# Side-chain replacements in a nanobody designed against SecB

The target is the bacterial protein-export protein SecB: MAAGDPTGAPGVNSPGARIQVERIYLKDLSFESPQAPDVFRGEWKPDVQLDINTRANRLDGSRFEVVLTATLSARLDAVGGGEPRTGLIVEVQQAGVFLVEGVEGAPLQQILAMACPDILFPYVRETVDNIVVKGTFPPFMLAPVDFAALYREALRRHETMAGEKEN

The starting nanobody, numbered sequentially along its chain, is: QVQLQESGGGLVQAGGSLRLSCAASGSIGITISTGWYRQAPGKLRELVAAIIFNLPPDYADSVKGRFTISRDNAKNTVYLQMNSLKAEDTAVYYCNALVSYNGEIEDYWGQGTQVTVSS

Predicted complex (target, then binder):
Amino acid sequence: MAAGDPTGAPGVNSPGARIQVERIYLKDLSFESPQAPDVFRGEWKPDVQLDINTRANRLDGSRFEVVLTATLSARLDAVGGGEPRTGLIVEVQQAGVFLVEGVEGAPLQQILAMACPDILFPYVRETVDNIVVKGTFPPFMLAPVDFAALYREALRRHETMAGEKEN
Amino acid sequence: QVQLQESGGGLVQAGGSLRLSCAASGSIGITISTGWYRQAPGKLRELVAAIIFNLPPDYADSVKGRFTISRDNAKNTVYLQMNSLKAEDTAVYYCNALVSYNGEIEDYWGQGTQVTVSS
Repeated sequence: MAAGDPTGAPGVNSPGARIQVERIYLKDLSFESPQAPDVFRGEWKPDVQLDINTRANRLDGSRFEVVLTATLSARLDAVGGGEPRTGLIVEVQQAGVFLVEGVEGAPLQQILAMACPDILFPYVRETVDNIVVKGTFPPFMLAPVDFAALYREALRRHETMAGEKEN
Repeated sequence: QVQLQESGGGLVQAGGSLRLSCAASGSIGITISTGWYRQAPGKLRELVAAIIFNLPPDYADSVKGRFTISRDNAKNTVYLQMNSLKAEDTAVYYCNALVSYNGEIEDYWGQGTQVTVSS
């Protein structure tokens, strides 16, 4: 099922809402390989972690910039029992300009916080894998993210976490 | 592993104000939600305010219009501005975060900060 909509158009079930992608672009990219070149002498078995944040800014009228920032870090076991070491860090700021018409208020905010990042995330996945290969590391092949599903689960978790005793 | 550290609690007279802060460190995974809970002695823990992604905050009815949650992403810090405090607001306040790792969601909590409202 494409993008969570039986008609094949995500977010289109909101009456009157229309999303057009005007432009998608890489806004910022950083890559650090702080253990190079010694890291290439051993096995590459990192603990890989991904942190994602979004922001949205109205540009004019119905046009918005949405920026999806992803930080991926690969941590290695310590050599000789010390602290874990950073094998690499990648930060991607993937942005798009979106024309969002027919909505205001809460429905608009939901589109900017969920539908727009859903559109941007495949670009982040590709960029991360591309850049790590330039460092001669294997691609991570990041899992897809469903922002709407995570939102619904967060609501459920807040309902169940209310009422729990401390400890 | 995410670590959350609260600050800003204390003793205040009814009608007064406090601002709580929660700094997050050791960030890993996708941060879905950040927020504040509170628990008074002998009572169940309740949600006070939460921000899910970049959506407008959600508040408990008992604090609407008096409390404001905000977030500074550059400092990885969440704030709770508490105005017009009442004796009923006395509780330990806990910072909370929901974080997704590869589809698994974990909840993280600070150690709590005491807020005491005297009449």

All structures and changes in binding are predictions, not measurements.

## CDR1 and CDR2 at the target's helices and strand

Relative to the starting design, which is the first template, S33->Y in CDR1 and A50->S in CDR2 make a far poorer predicted binder. S33 hydrogen-bonds to target H158, and A50 rests against it. Y33 instead lies against target R157 and H158, while S50 and framework Y37 lose their hold on the histidine. The larger ring may crowd this site.

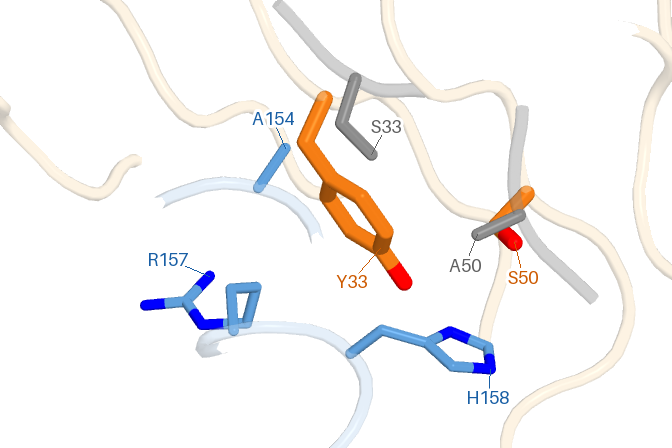
S33->Y and A50->S near target R157 and H158, with old side chains gray, new ones orange and target residues blue. These views use one predicted model apiece and draw its polar contacts as dashes; only those that persist from model to model count as bonds in the text.

If S33->L, F53->M and L98->E are introduced, binding is predicted to weaken sharply. The variant has no reliable pose, so contacts cannot explain the result. Plausibly, leucine forfeits the hydrogen bond to target H158, and glutamate puts a charge where L98 covers target A154 and M161.

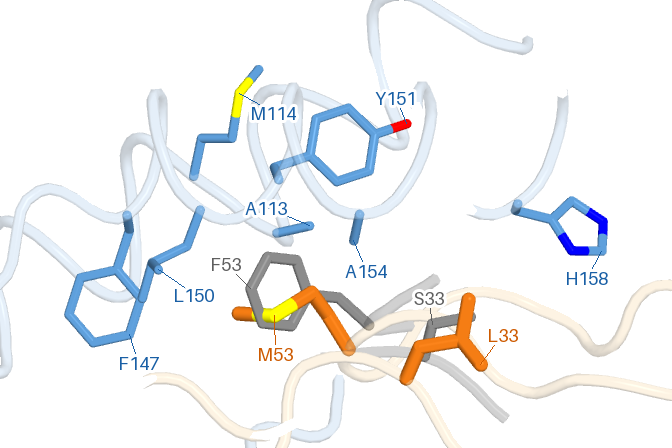
F53->M and S33->L with target F147, L150, Y151 and H158.

The computed affinity of the variant with I30->V, L55->F and S100->K is much lower than the template's. F55 and K100 keep their predecessors' partners. V30 still meets target I52 but loses V145, L150 and the backbone hydrogen bond to L50. A loosened CDR1 anchor is a likely cause, although this round does not isolate it.

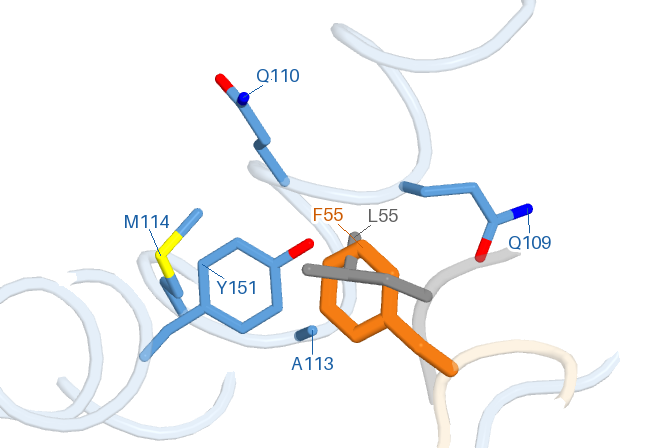
L55->F with target Q109, Q110, A113 and Y151.

For I52->F in CDR2, the predicted direction of binding is downward. Isoleucine fits against target Y151, A154 and L155, whereas phenylalanine moves to R157 and H158. The pose shifts, and binder S33 and Y37 lose their hydrogen bonds to that histidine, suggesting that the ring is too large for the original site.

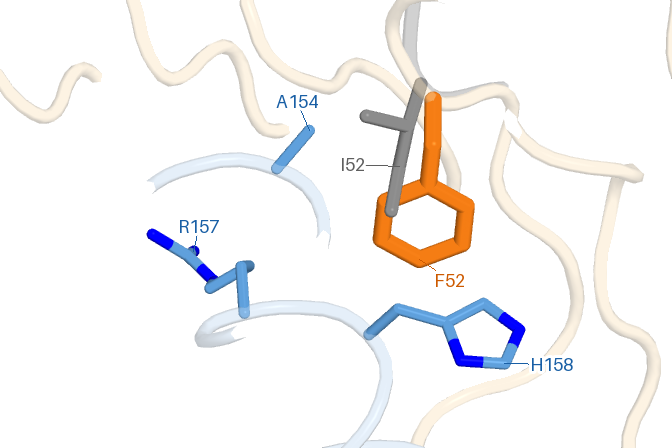
I52->F near target A154, R157 and H158, with the old binder laid onto the new pose.

The pair L55->I and I105->D is expected to weaken binding. In a shifted pose, I55 leaves the target helix bearing Q109 and A113. In CDR3, I105 lies along target L150, E153 and R157, but D105 retains only E153, whose like charge probably repels it.

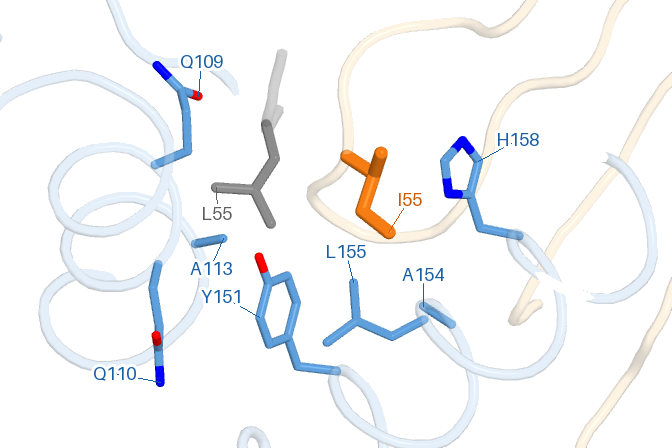
L55->I with target Q109, A113, Y151, A154 and L155.

G29->I likely disfavors complex formation, and by a wide margin. G29 pairs backbone to backbone with target L50, in a strand, whereas the variant cannot be placed with confidence. Such a close approach may depend on glycine's small size or flexibility.

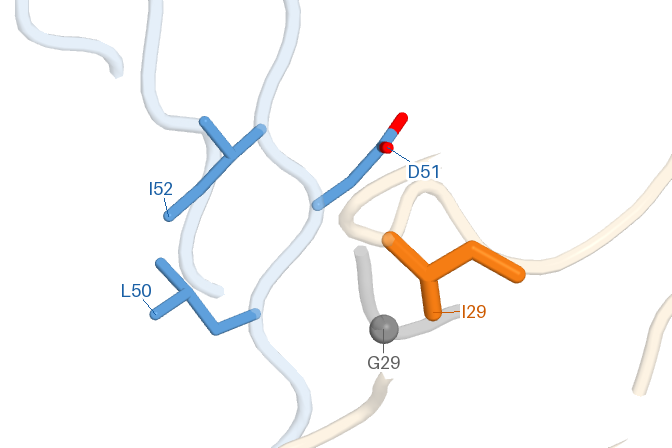
G29->I near target L50, D51 and I52, with the variant laid onto the earlier design's pose.

## The strand edge and the neighboring hydrophobic surface

Relative to the template, still the starting design, I28->L, P56->V and Y101->R make a better predicted binder. The L28 backbone hydrogen-bonds to target D51, and binder G29 now bonds to target D51 and I52. V56 keeps target Q109 and adds Y151, while R101 only grazes target Q49. Better strand pairing and added nonpolar contact may both contribute. All three replacements enter the template.

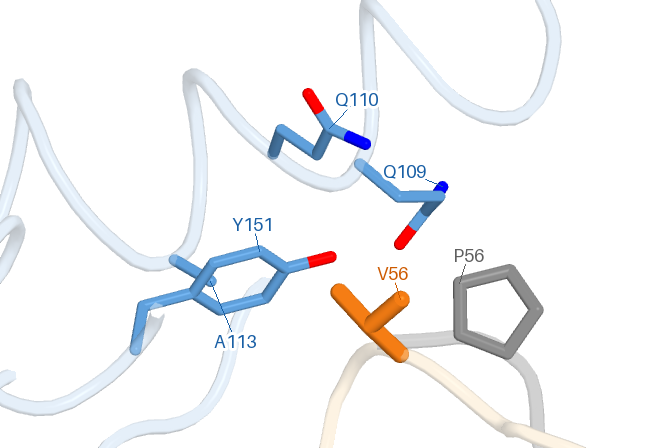
P56->V with target Q109 and Y151.

If G29->Y is introduced, binding is predicted to weaken. Glycine's hydrogen bonds to target D51 and I52 give way to a backbone bond with L50. The side chain appears to obstruct the template's pairing with the strand.

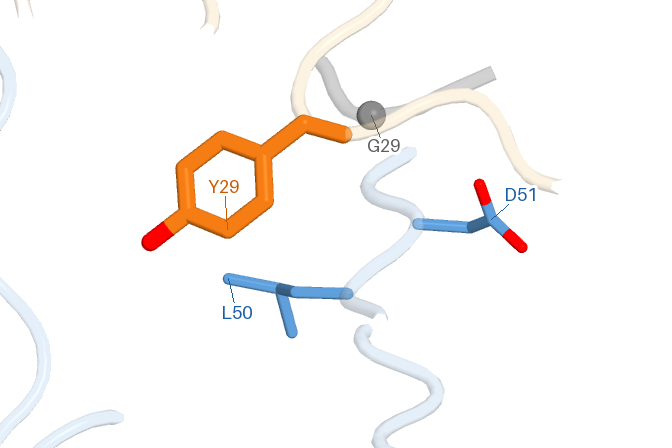
G29->Y with target L50 and D51.

The modelled affinity of the F53->M variant is higher than the template's. Methionine keeps target F147, L150 and Y151 but gives up A113, and some contacts elsewhere disappear. Contacts alone do not explain the gain, though a flexible nonpolar chain may fit this surface more easily than a rigid ring. M53 is carried forward, and its effect here suggests that its companions caused the decline in the second round, albeit on a different template.

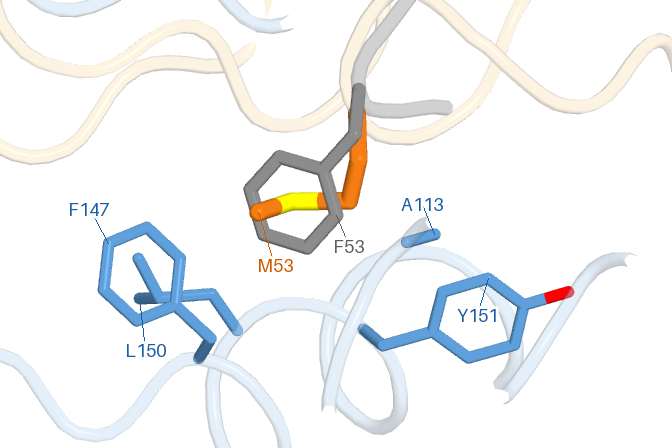
F53->M with target A113, F147, L150 and Y151.

With G29->N and I32->V, predicted binding moves downward. V32 preserves the contacts with target L150 and A154. N29, however, only brushes the strand, and binder S27 loses its hydrogen bond to target D51. Position 29 is the likelier cause, in line with the single replacements there.

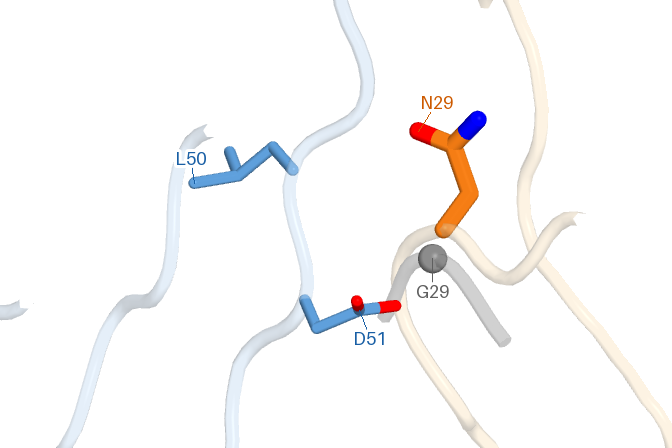
G29->N with target L50 and D51.

Together, G29->N, I52->V and V56->I are expected to weaken binding. N29 bonds to target L50 in place of D51 and I52. The shorter V52 keeps target Y151 but loses A154 and H158, while I56 adds target Q110 and A113. That broader contact apparently fails to offset the losses.

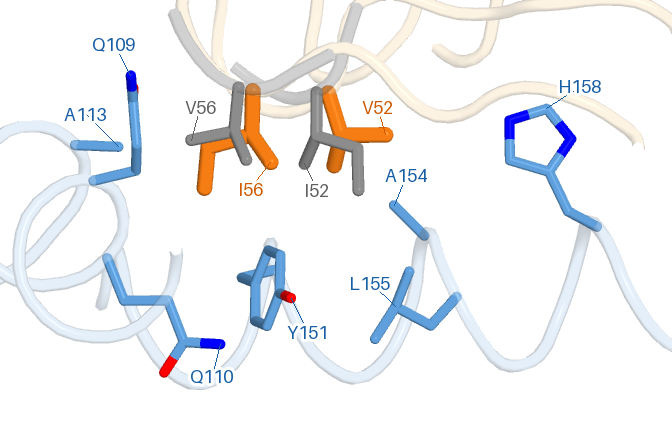
V56->I and I52->V with target Q109, A113, Y151, A154 and H158.

## CDR3 and the contacts around target E153 to H158

The combination of L98->Y and N102->R likely favors complex formation. In the template, L98 touches only target R157. Y98 keeps that contact and also lies against target E153 and hydrogen-bonds to it, as suits a ring with a polar tip. Where N102 has no steady partner, R102 forms a salt bridge with target D47. Binder Y37 and N96 also gain hydrogen bonds to target R157. Either replacement could account for the gain, and both join the template.

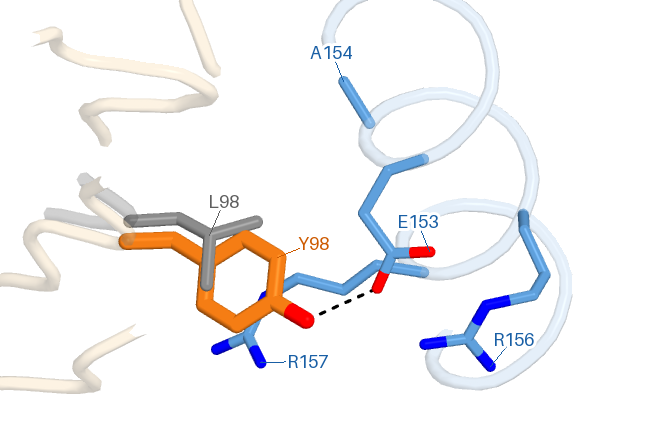
L98->Y with target E153 and R157.

Relative to this template, S33->Y, S100->N and R102->A make a poorer predicted binder. Y33 keeps a hydrogen bond to target H158, and N100 settles against target L150. However, A102 cannot form the salt bridge to target D47, and binder Y37 loses its bond to target R157. Both the missing charge and the bulk at position 33 may matter.

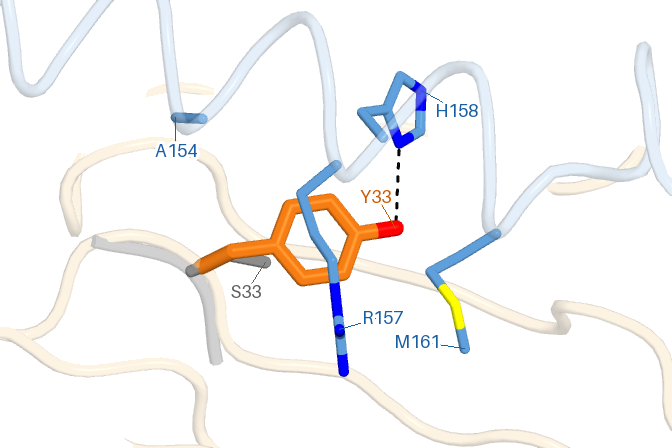
S33->Y with target R157 and H158.

If I52->L, N54->G and L55->V are introduced, predicted binding stays about the same. L52 keeps only target A154, G54 loses the hydrogen bond to target N53, and binder S33 releases target H158. In exchange, V55 adds target T54, and binder T31 pairs with the backbone of target I52. Gains and losses seem to cancel, and the template is unchanged.

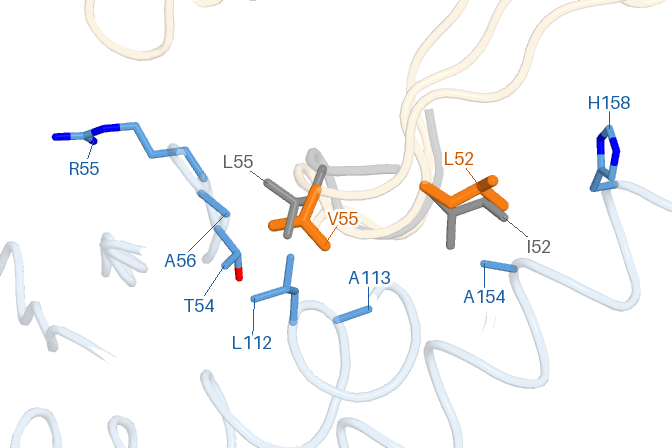
L55->V and I52->L with target T54, R55, A56, L112, A113 and A154.

For Y98->K, R101->K and I105->L, the predicted direction of binding is steeply downward. K101 scarcely reaches target Q49, and L105 adds contact with target R157. K98 loses tyrosine's hydrogen bond and packing with target E153 and sits against R157 and H158. Losing that bond while placing a positive charge beside an arginine is a plausible cause, though it is not tested alone.

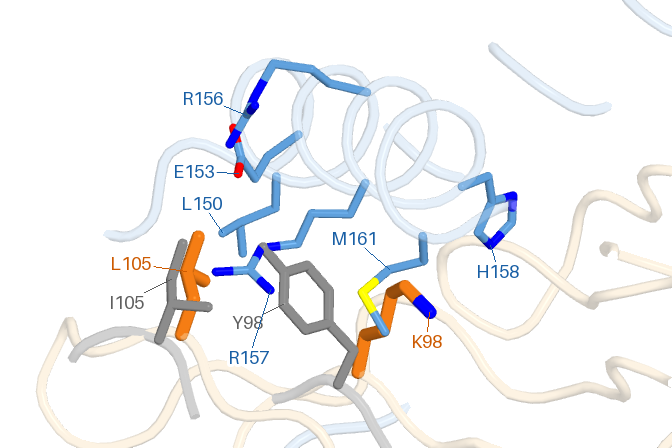
Y98->K and I105->L with target E153, R157 and H158.

## The interface as a whole

The best design carries I28->L, F53->M, P56->V, L98->Y, Y101->R and N102->R, and is predicted to bind far better than the starting nanobody, with a confidently modelled interface.

Its sequence is: QVQLQESGGGLVQAGGSLRLSCAASGSLGITISTGWYRQAPGKLRELVAAIIMNLVPDYADSVKGRFTISRDNAKNTVYLQMNSLKAEDTAVYYCNAYVSRRGEIEDYWGQGTQVTVSS

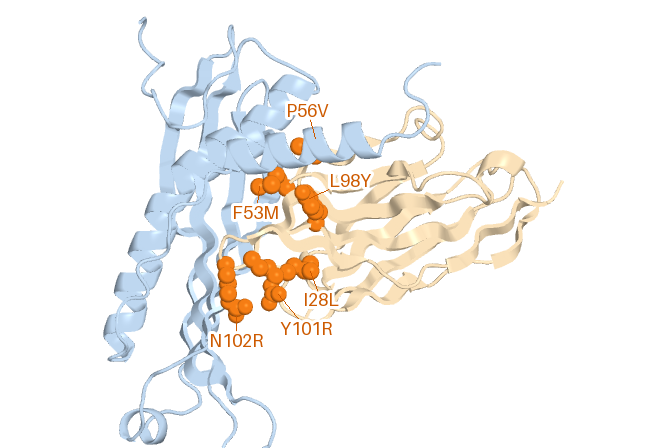
The whole final complex, with the target pale blue, the binder pale orange and side chains that differ from the start as orange spheres.

The predictions favor a binder that engages three parts of SecB. Along the strand, glycine at binder position 29 allows backbone bonds to target D51 and I52, and arginine at binder position 102 reaches target D47. On the hydrophobic surface around target F147, L150 and Y151, they favor medium-sized nonpolar side chains: binder I30, I32, I52, M53 and V56, with L55 alongside. At the polar stretch of the helix, binder Y98 bonds to target E153, binder Y37, N96 and D107 hold target R157, and the small binder S33 meets target H158.

The clearest things to avoid are a side chain at binder position 29 and phenylalanine at 52, and methionine is preferred over phenylalanine at 53. Less certainly, because the evidence comes from combined replacements, the predictions also disfavor a shorter side chain at 30, bulk at 33, either charge at 98, loss of the arginine at 102 and an acidic residue at 105.